The target is a tail assembly chaperone from Caudoviricetes, the tailed bacteriophages. The site spans helices, strands and nearby loops, and the binder is an antibody Fv.

Target sequence: MERKTTITIGDTEYEAQLARVKETHLGYEDHGIFSLNIAFEGVHGSWGQGTGHRIIESPEAMFHWVKLLVSFFGSYAKWEDIAGKECFVLREGFSGPIVGLVSKVKDEALLFSEISAQIVAAEEAKS

Starting design: VH: QVQLVQSGAEVKKPGASVKVSCKAFGYTDSYNYIHWVRQAPGQGLEWVGWIDDYDGNTNYAQKFQGRVTMTRDTSISTAYMELSRLRSDDTAVYYCARRDGAPPGFQIWGQGTMVTVSS VL: DIQMTQSPSSVSASVGDRVTIACRASESIGVNLNWYQQRPGKAPQLLIYAADLLNSGVPSRFSGSGSGTDFTLTINSLQPEDFATYYCQQSEDYPRTFGGGTKLEIK

Backbone model:
Amino acid sequence: MERKTTITIGDTEYEAQLARVKETHLGYEDHGIFSLNIAFEGVHGSWGQGTGHRIIESPEAMFHWVKLLVSFFGSYAKWEDIAGKECFVLREGFSGPIVGLVSKVKDEALLFSEISAQIVAAEEAKS
Amino acid sequence: QVQLVQSGAEVKKPGASVKVSCKAFGYTDSYNYIHWVRQAPGQGLEWVGWIDDYDGNTNYAQKFQGRVTMTRDTSISTAYMELSRLRSDDTAVYYCARRDGAPPGFQIWGQGTMVTVSS
Amino acid sequence: DIQMTQSPSSVSASVGDRVTIACRASESIGVNLNWYQQRPGKAPQLLIYAADLLNSGVPSRFSGSGSGTDFTLTINSLQPEDFATYYCQQSEDYPRTFGGGTKLEIK
């Protein structure tokens, strides 16, 4: 029995649910796409939902996704250490994709759209 | 946007207590901490602790454990920091601060409350 | 507790100069490093988070770099409003800790 709540960040209200990182994958998927994937599960094991981020041929995507996710979870000597960490996952709507994370303990948030915007800005600065 | 407004300056004698308020105005963020940071005259910044605005849980720097109490009144969007058994080296400007939106760090600061401890 | 060491403690510079401020953590903090500007008589203002990301509204003449234990803040082409005290702050662990500050004075 896992509770949902509402978290507001800036002007946007999100459906939020406490979750744990079940596993991660950084590498090639079945179709040869290099991607970063995080599988989340409810803290009582009643649900699971993954995220995936395509990072093929984009050093800026690799840098920003890995840096900000490792920073958010706070254990960084290694990517592998984020497994087992807890956070709230954020959705726009009750059955939508995960669009962000909130760290209850660290008082930090990470919105995936903001990461994407930073990648675009970094790529444009190099042009 | 969110604004934090603090109570006015205080002058206290050693051994007394002080309670500083921090009232939030603007939009509501339903999951946020109010942090307290102090700055002695001519000195740097020192984190005192936080209170979770939602559930009232707290986290205090070890230096202040046992002397600081943080509370809030959600009906008036106000957080409080009380520091007891005041000493002259508690003389400082006390700030409340919080996150604004997703980026980490203290985007929003109160104006500061000068607390002077003197005999 | 993670100790933050900032250098120099003060620097004197002219409008248009380039200034670099260093910050060192006593143990690795990844990129969990913020920079603040504090003008006299005012509360601090966040400049940079995650070591190198500019807070909204911060001019592009400010930049940050570093990871692990060694970090820098750079101001390219100083403006009159940049004369202030700058603090680094780690956000890896509690208690949050700040560097001792760097006072940037006009020459």

Binder residues are marked heavy or light, and numbering runs sequentially along each chain rather than by an antibody scheme. All structures and binding outcomes here are computer predictions, based on how a model rates the interface, and none is measured.

What happens when heavy p.Gly101Asp puts an acid into CDR-H3?

Prediction: The modelled interface deteriorates, and the starting design stays. The glycine only grazes target Ile9 and Gly10, and with aspartate the antibody cannot be placed reliably. There may be little room here for a charged side chain.

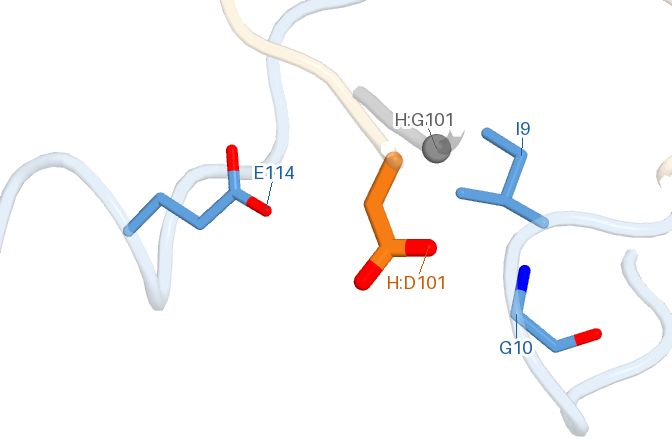
Heavy p.Gly101Asp near target Ile9, Gly10 and Glu114, with the old side chain gray, the new one orange and target residues blue. The close-ups each come from a single predicted structure, whose polar contacts are dashed; the text goes by what most predictions agree on, which may be fewer bonds.

How does heavy p.Pro103Lys, in the same loop, fare?

Prediction: The modelled interface improves greatly, making this the best design so far. Proline and lysine alike just brush target Glu114, while light Asn32 gains a hydrogen bond to the backbone of target Gly74. Attraction to the glutamate or a more flexible loop may help, but the contacts hardly explain so large a gain.

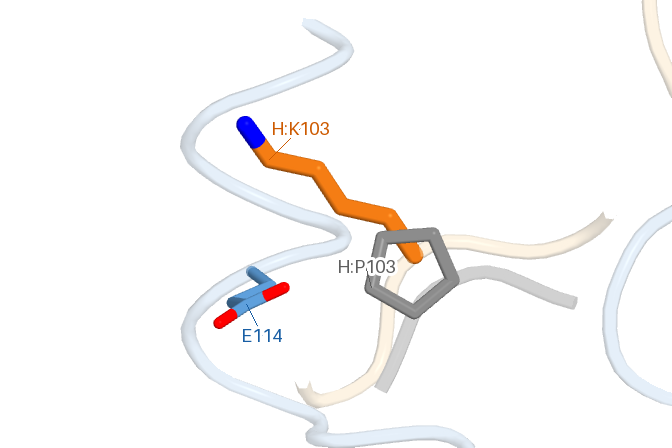
Heavy p.Pro103Lys beside target Glu114.

With heavy Lys103 carried forward, what does light p.Asn32Glu do in CDR-L1?

Prediction: The modelled interface deteriorates sharply. Asparagine hydrogen-bonds to target Ser71 and the Gly74 backbone, whereas the glutamate design has no dependable pose. A short, neutral amide probably suits this polar spot better than a longer acid close to target Glu108.

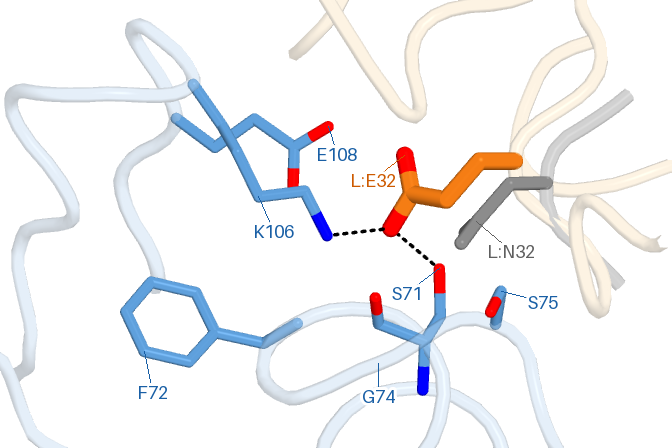
Light p.Asn32Glu among target Ser71, Gly74, Ser75 and Glu108.

What follows from heavy p.Ser30Arg in CDR-H1?

Prediction: The modelled interface is essentially unchanged, and serine is kept. Its hydrogen bond to the backbone of target Thr8 gives way to a glancing contact from arginine. Light Asn32 also loses its bond to target Gly74, so neither bond seems indispensable.

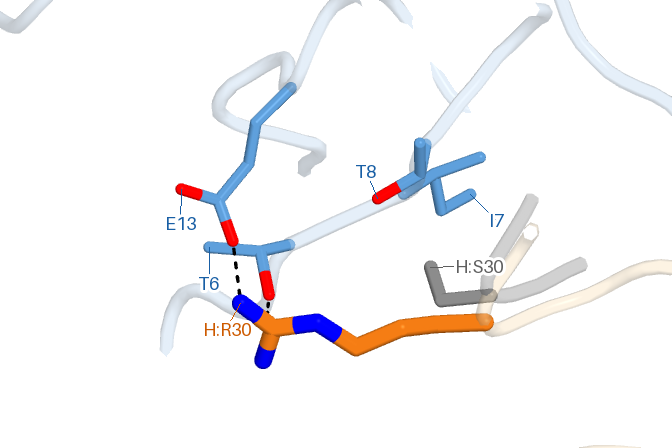
Heavy p.Ser30Arg alongside target Thr6, Ile7, Thr8 and Glu13.

What if CDR-H3 takes heavy p.Arg99Lys and heavy p.Gly101Arg together?

Prediction: A large deterioration of the modelled interface follows, leaving the pose uncertain. Heavy Arg99 normally forms a salt bridge with target Asp107, bonds to its backbone and rests against Glu108. Lysine may not reproduce that network, or the new arginine may crowd target Ile9, Gly10 and Ala109. The two effects cannot be separated.

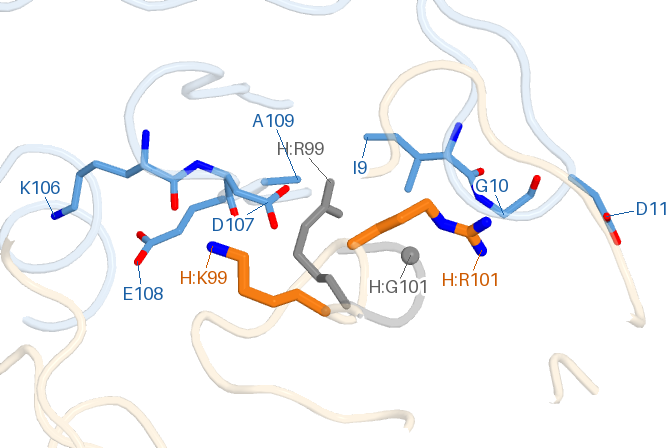
Heavy p.Arg99Lys and p.Gly101Arg overlaid on the earlier pose, near target Ile9, Gly10, Asp107 and Glu108.

How does CDR-H1 respond to heavy p.Thr28Ala?

Prediction: The modelled interface holds about level, and the substitution is not retained. Threonine hydrogen-bonds to target Asp11 and the Gly10 backbone, while alanine makes no lasting contact. The bond from light Asn32 to target Gly74 also goes. Heavy Tyr27 settles against target Gly10 and Asp11, which may compensate.

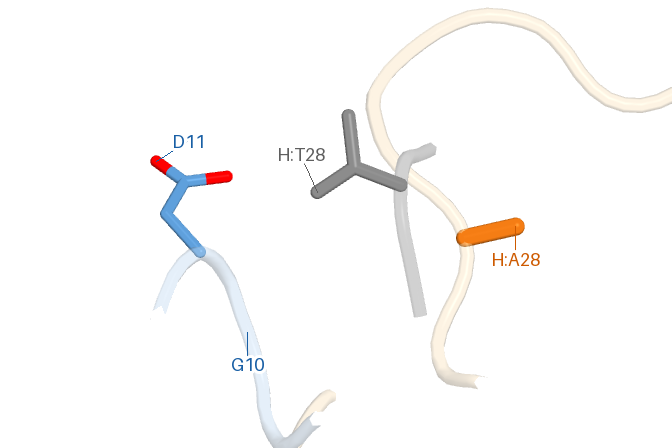
Heavy p.Thr28Ala next to target Gly10 and Asp11.

What comes of pairing heavy p.Thr28Ile with heavy p.Arg99His?

Prediction: The modelled interface deteriorates severely, and no trustworthy pose emerges. The pair removes the side chains that bond to target Gly10, Asp11 and Asp107. Since heavy position 28 tolerates alanine, the likelier cause is histidine, which is short and mostly uncharged, a poor partner for target Asp107. Neither substitution is tested alone, however.

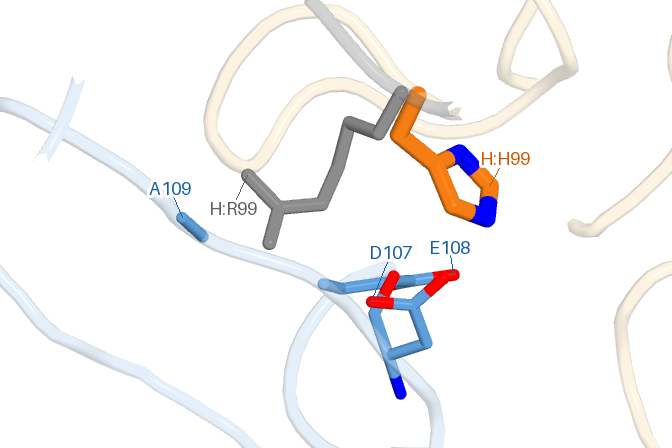
Heavy p.Arg99His overlaid on the earlier pose, near target Asp107, Glu108 and Ala109.

What is the effect of the framework substitution light p.Tyr49Gln?

Prediction: It makes the modelled interface deteriorate markedly. Tyrosine lies against target Leu68 and hydrogen-bonds to Gln118, but with glutamine the complex cannot be modelled confidently. The ring plausibly supplies both a nonpolar face and the reach for that bond.

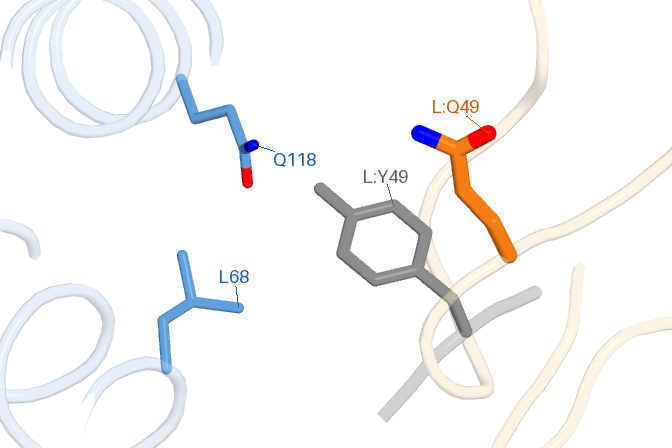
Light p.Tyr49Gln facing target Leu68 and Gln118.

Where does heavy p.Asp55Thr, in CDR-H2, leave the design?

Prediction: Little changes in the modelled interface, so aspartate stays. It merely skims target Lys104, and threonine finds no stable partner. Heavy Asp29 gains contact with target Thr8, and heavy Tyr31 adds hydrogen bonds to target Thr8 and Asp107, without net benefit.

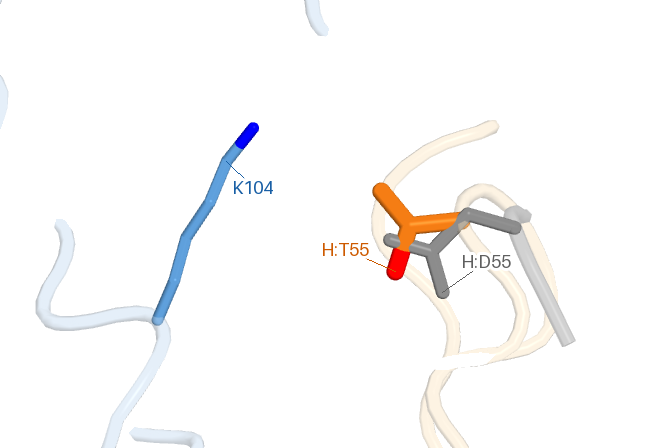
Heavy p.Asp55Thr near target Lys104.

How do heavy p.Asp29Thr and heavy p.Ser30Thr fare together?

Prediction: The modelled interface deteriorates steeply. In the best design so far, these CDR-H1 residues hydrogen-bond to the backbone at target Gly10 and Thr8, respectively. With two threonines the pose is unresolved, perhaps because branched side chains distort the loop. Heavy position 30 accepts arginine, which casts suspicion on position 29 without settling the matter.

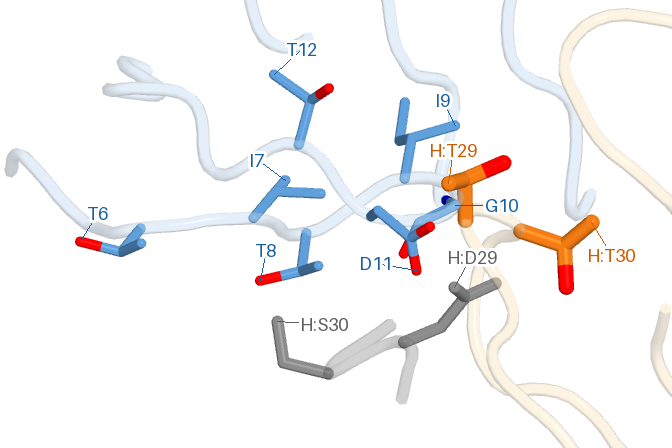
Heavy p.Asp29Thr and p.Ser30Thr overlaid on the earlier pose, along target Thr6 to Thr12.

What results from heavy p.Tyr54Asn in CDR-H2 combined with light p.Arg96Tyr in CDR-L3?

Prediction: The modelled interface improves, and both substitutions are carried forward. Neither residue at heavy position 54 engages the target consistently. Light Arg96 bonds to the backbone of target Lys106, whereas tyrosine only brushes Asp107 and Glu108.

Hydrogen bonds appear between the backbones of heavy Tyr31 and target Thr8, and from light Tyr94 to the backbone of target Asp107. Meanwhile, heavy Tyr31 loses its packing against target Lys104, heavy Tyr33 its bond to that residue's backbone, and light Asn32 its bond to target Gly74. The gain may reflect this resettling, and neither substitution can be credited alone.

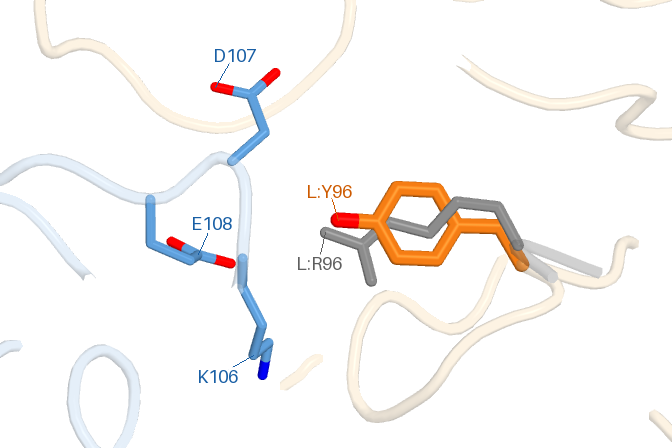
Light p.Arg96Tyr beside target Lys106, Asp107 and Glu108.

What does heavy p.Ala102Ser do in CDR-H3?

Prediction: Against the best design so far, the modelled interface deteriorates. Alanine sits on target Ala109 and Leu111, and serine touches both as well as Leu110. Placing a hydroxyl on this nonpolar patch probably costs more than the added contact returns.

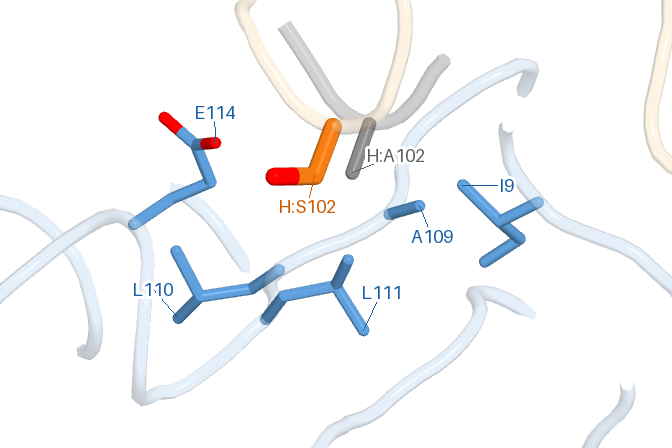
Heavy p.Ala102Ser against target Ala109, Leu110 and Leu111.

What happens when heavy p.Asp52Phe brings a ring into CDR-H2?

Prediction: The modelled interface improves, and phenylalanine is retained. Aspartate has no persistent contact, while the ring leans on target Met1. This hydrophobic pairing seems to outweigh the lost contact between heavy Ala102 and target Ala109.

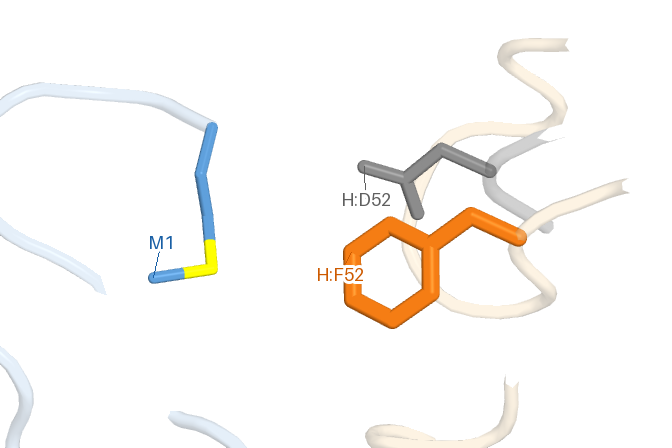
Heavy p.Asp52Phe beside target Met1.

How does CDR-L1 take to light p.Asn32Tyr?

Prediction: The modelled interface deteriorates, so asparagine remains, with its hydrogen bond to target Ser71. Tyrosine bonds to the target's Ser71 backbone and Glu108 and presses against both residues, so the contacts do not explain the decline. Taken with the glutamate result, this suggests that larger side chains fit poorly here.

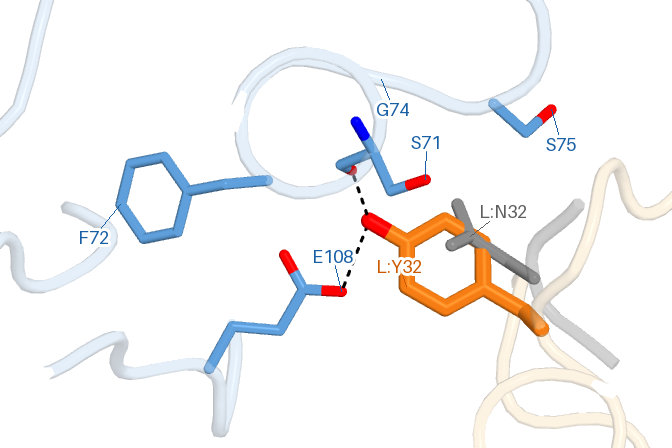
Light p.Asn32Tyr among target Ser71, Gly74, Ser75 and Glu108.

The best design overall carries heavy p.Asp52Phe, p.Tyr54Asn and p.Pro103Lys with light p.Arg96Tyr. Its interface is modelled with confidence and improves greatly on the start.

Its sequence: VH: QVQLVQSGAEVKKPGASVKVSCKAFGYTDSYNYIHWVRQAPGQGLEWVGWIFDNDGNTNYAQKFQGRVTMTRDTSISTAYMELSRLRSDDTAVYYCARRDGAKPGFQIWGQGTMVTVSS VL: DIQMTQSPSSVSASVGDRVTIACRASESIGVNLNWYQQRPGKAPQLLIYAADLLNSGVPSRFSGSGSGTDFTLTINSLQPEDFATYYCQQSEDYPYTFGGGTKLEIK

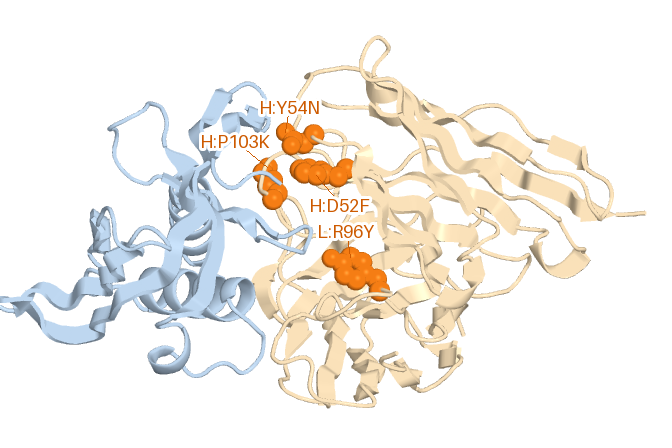
The whole final complex, with the target pale blue, the binder pale orange and side chains that differ from the start as orange spheres.

The predictions favor a binder that surrounds target Asp107 with heavy Arg99, His35, Tyr31 and Tyr33, while heavy Asp29, Ser30 and Tyr31 hydrogen-bond along the target backbone at Thr8 and Gly10. On the helices, they favor a compact amide at light 32 for target Ser71 and tyrosine at light 49 for target Gln118. Light Asp52 and Leu53 add a salt bridge and packing at target Lys67, though neither is varied.

They also favor lysine at heavy 103 near target Glu114, a hydrophobic ring at heavy 52 against target Met1, and a small nonpolar residue at heavy 102 on target Leu111. Predicted binding suffers with a charged residue in place of heavy Gly101, a hydroxyl at heavy 102, larger side chains at light 32 or glutamine at light 49. It also suffers in the paired substitutions that replace heavy Arg99 or put threonine at both heavy 29 and 30.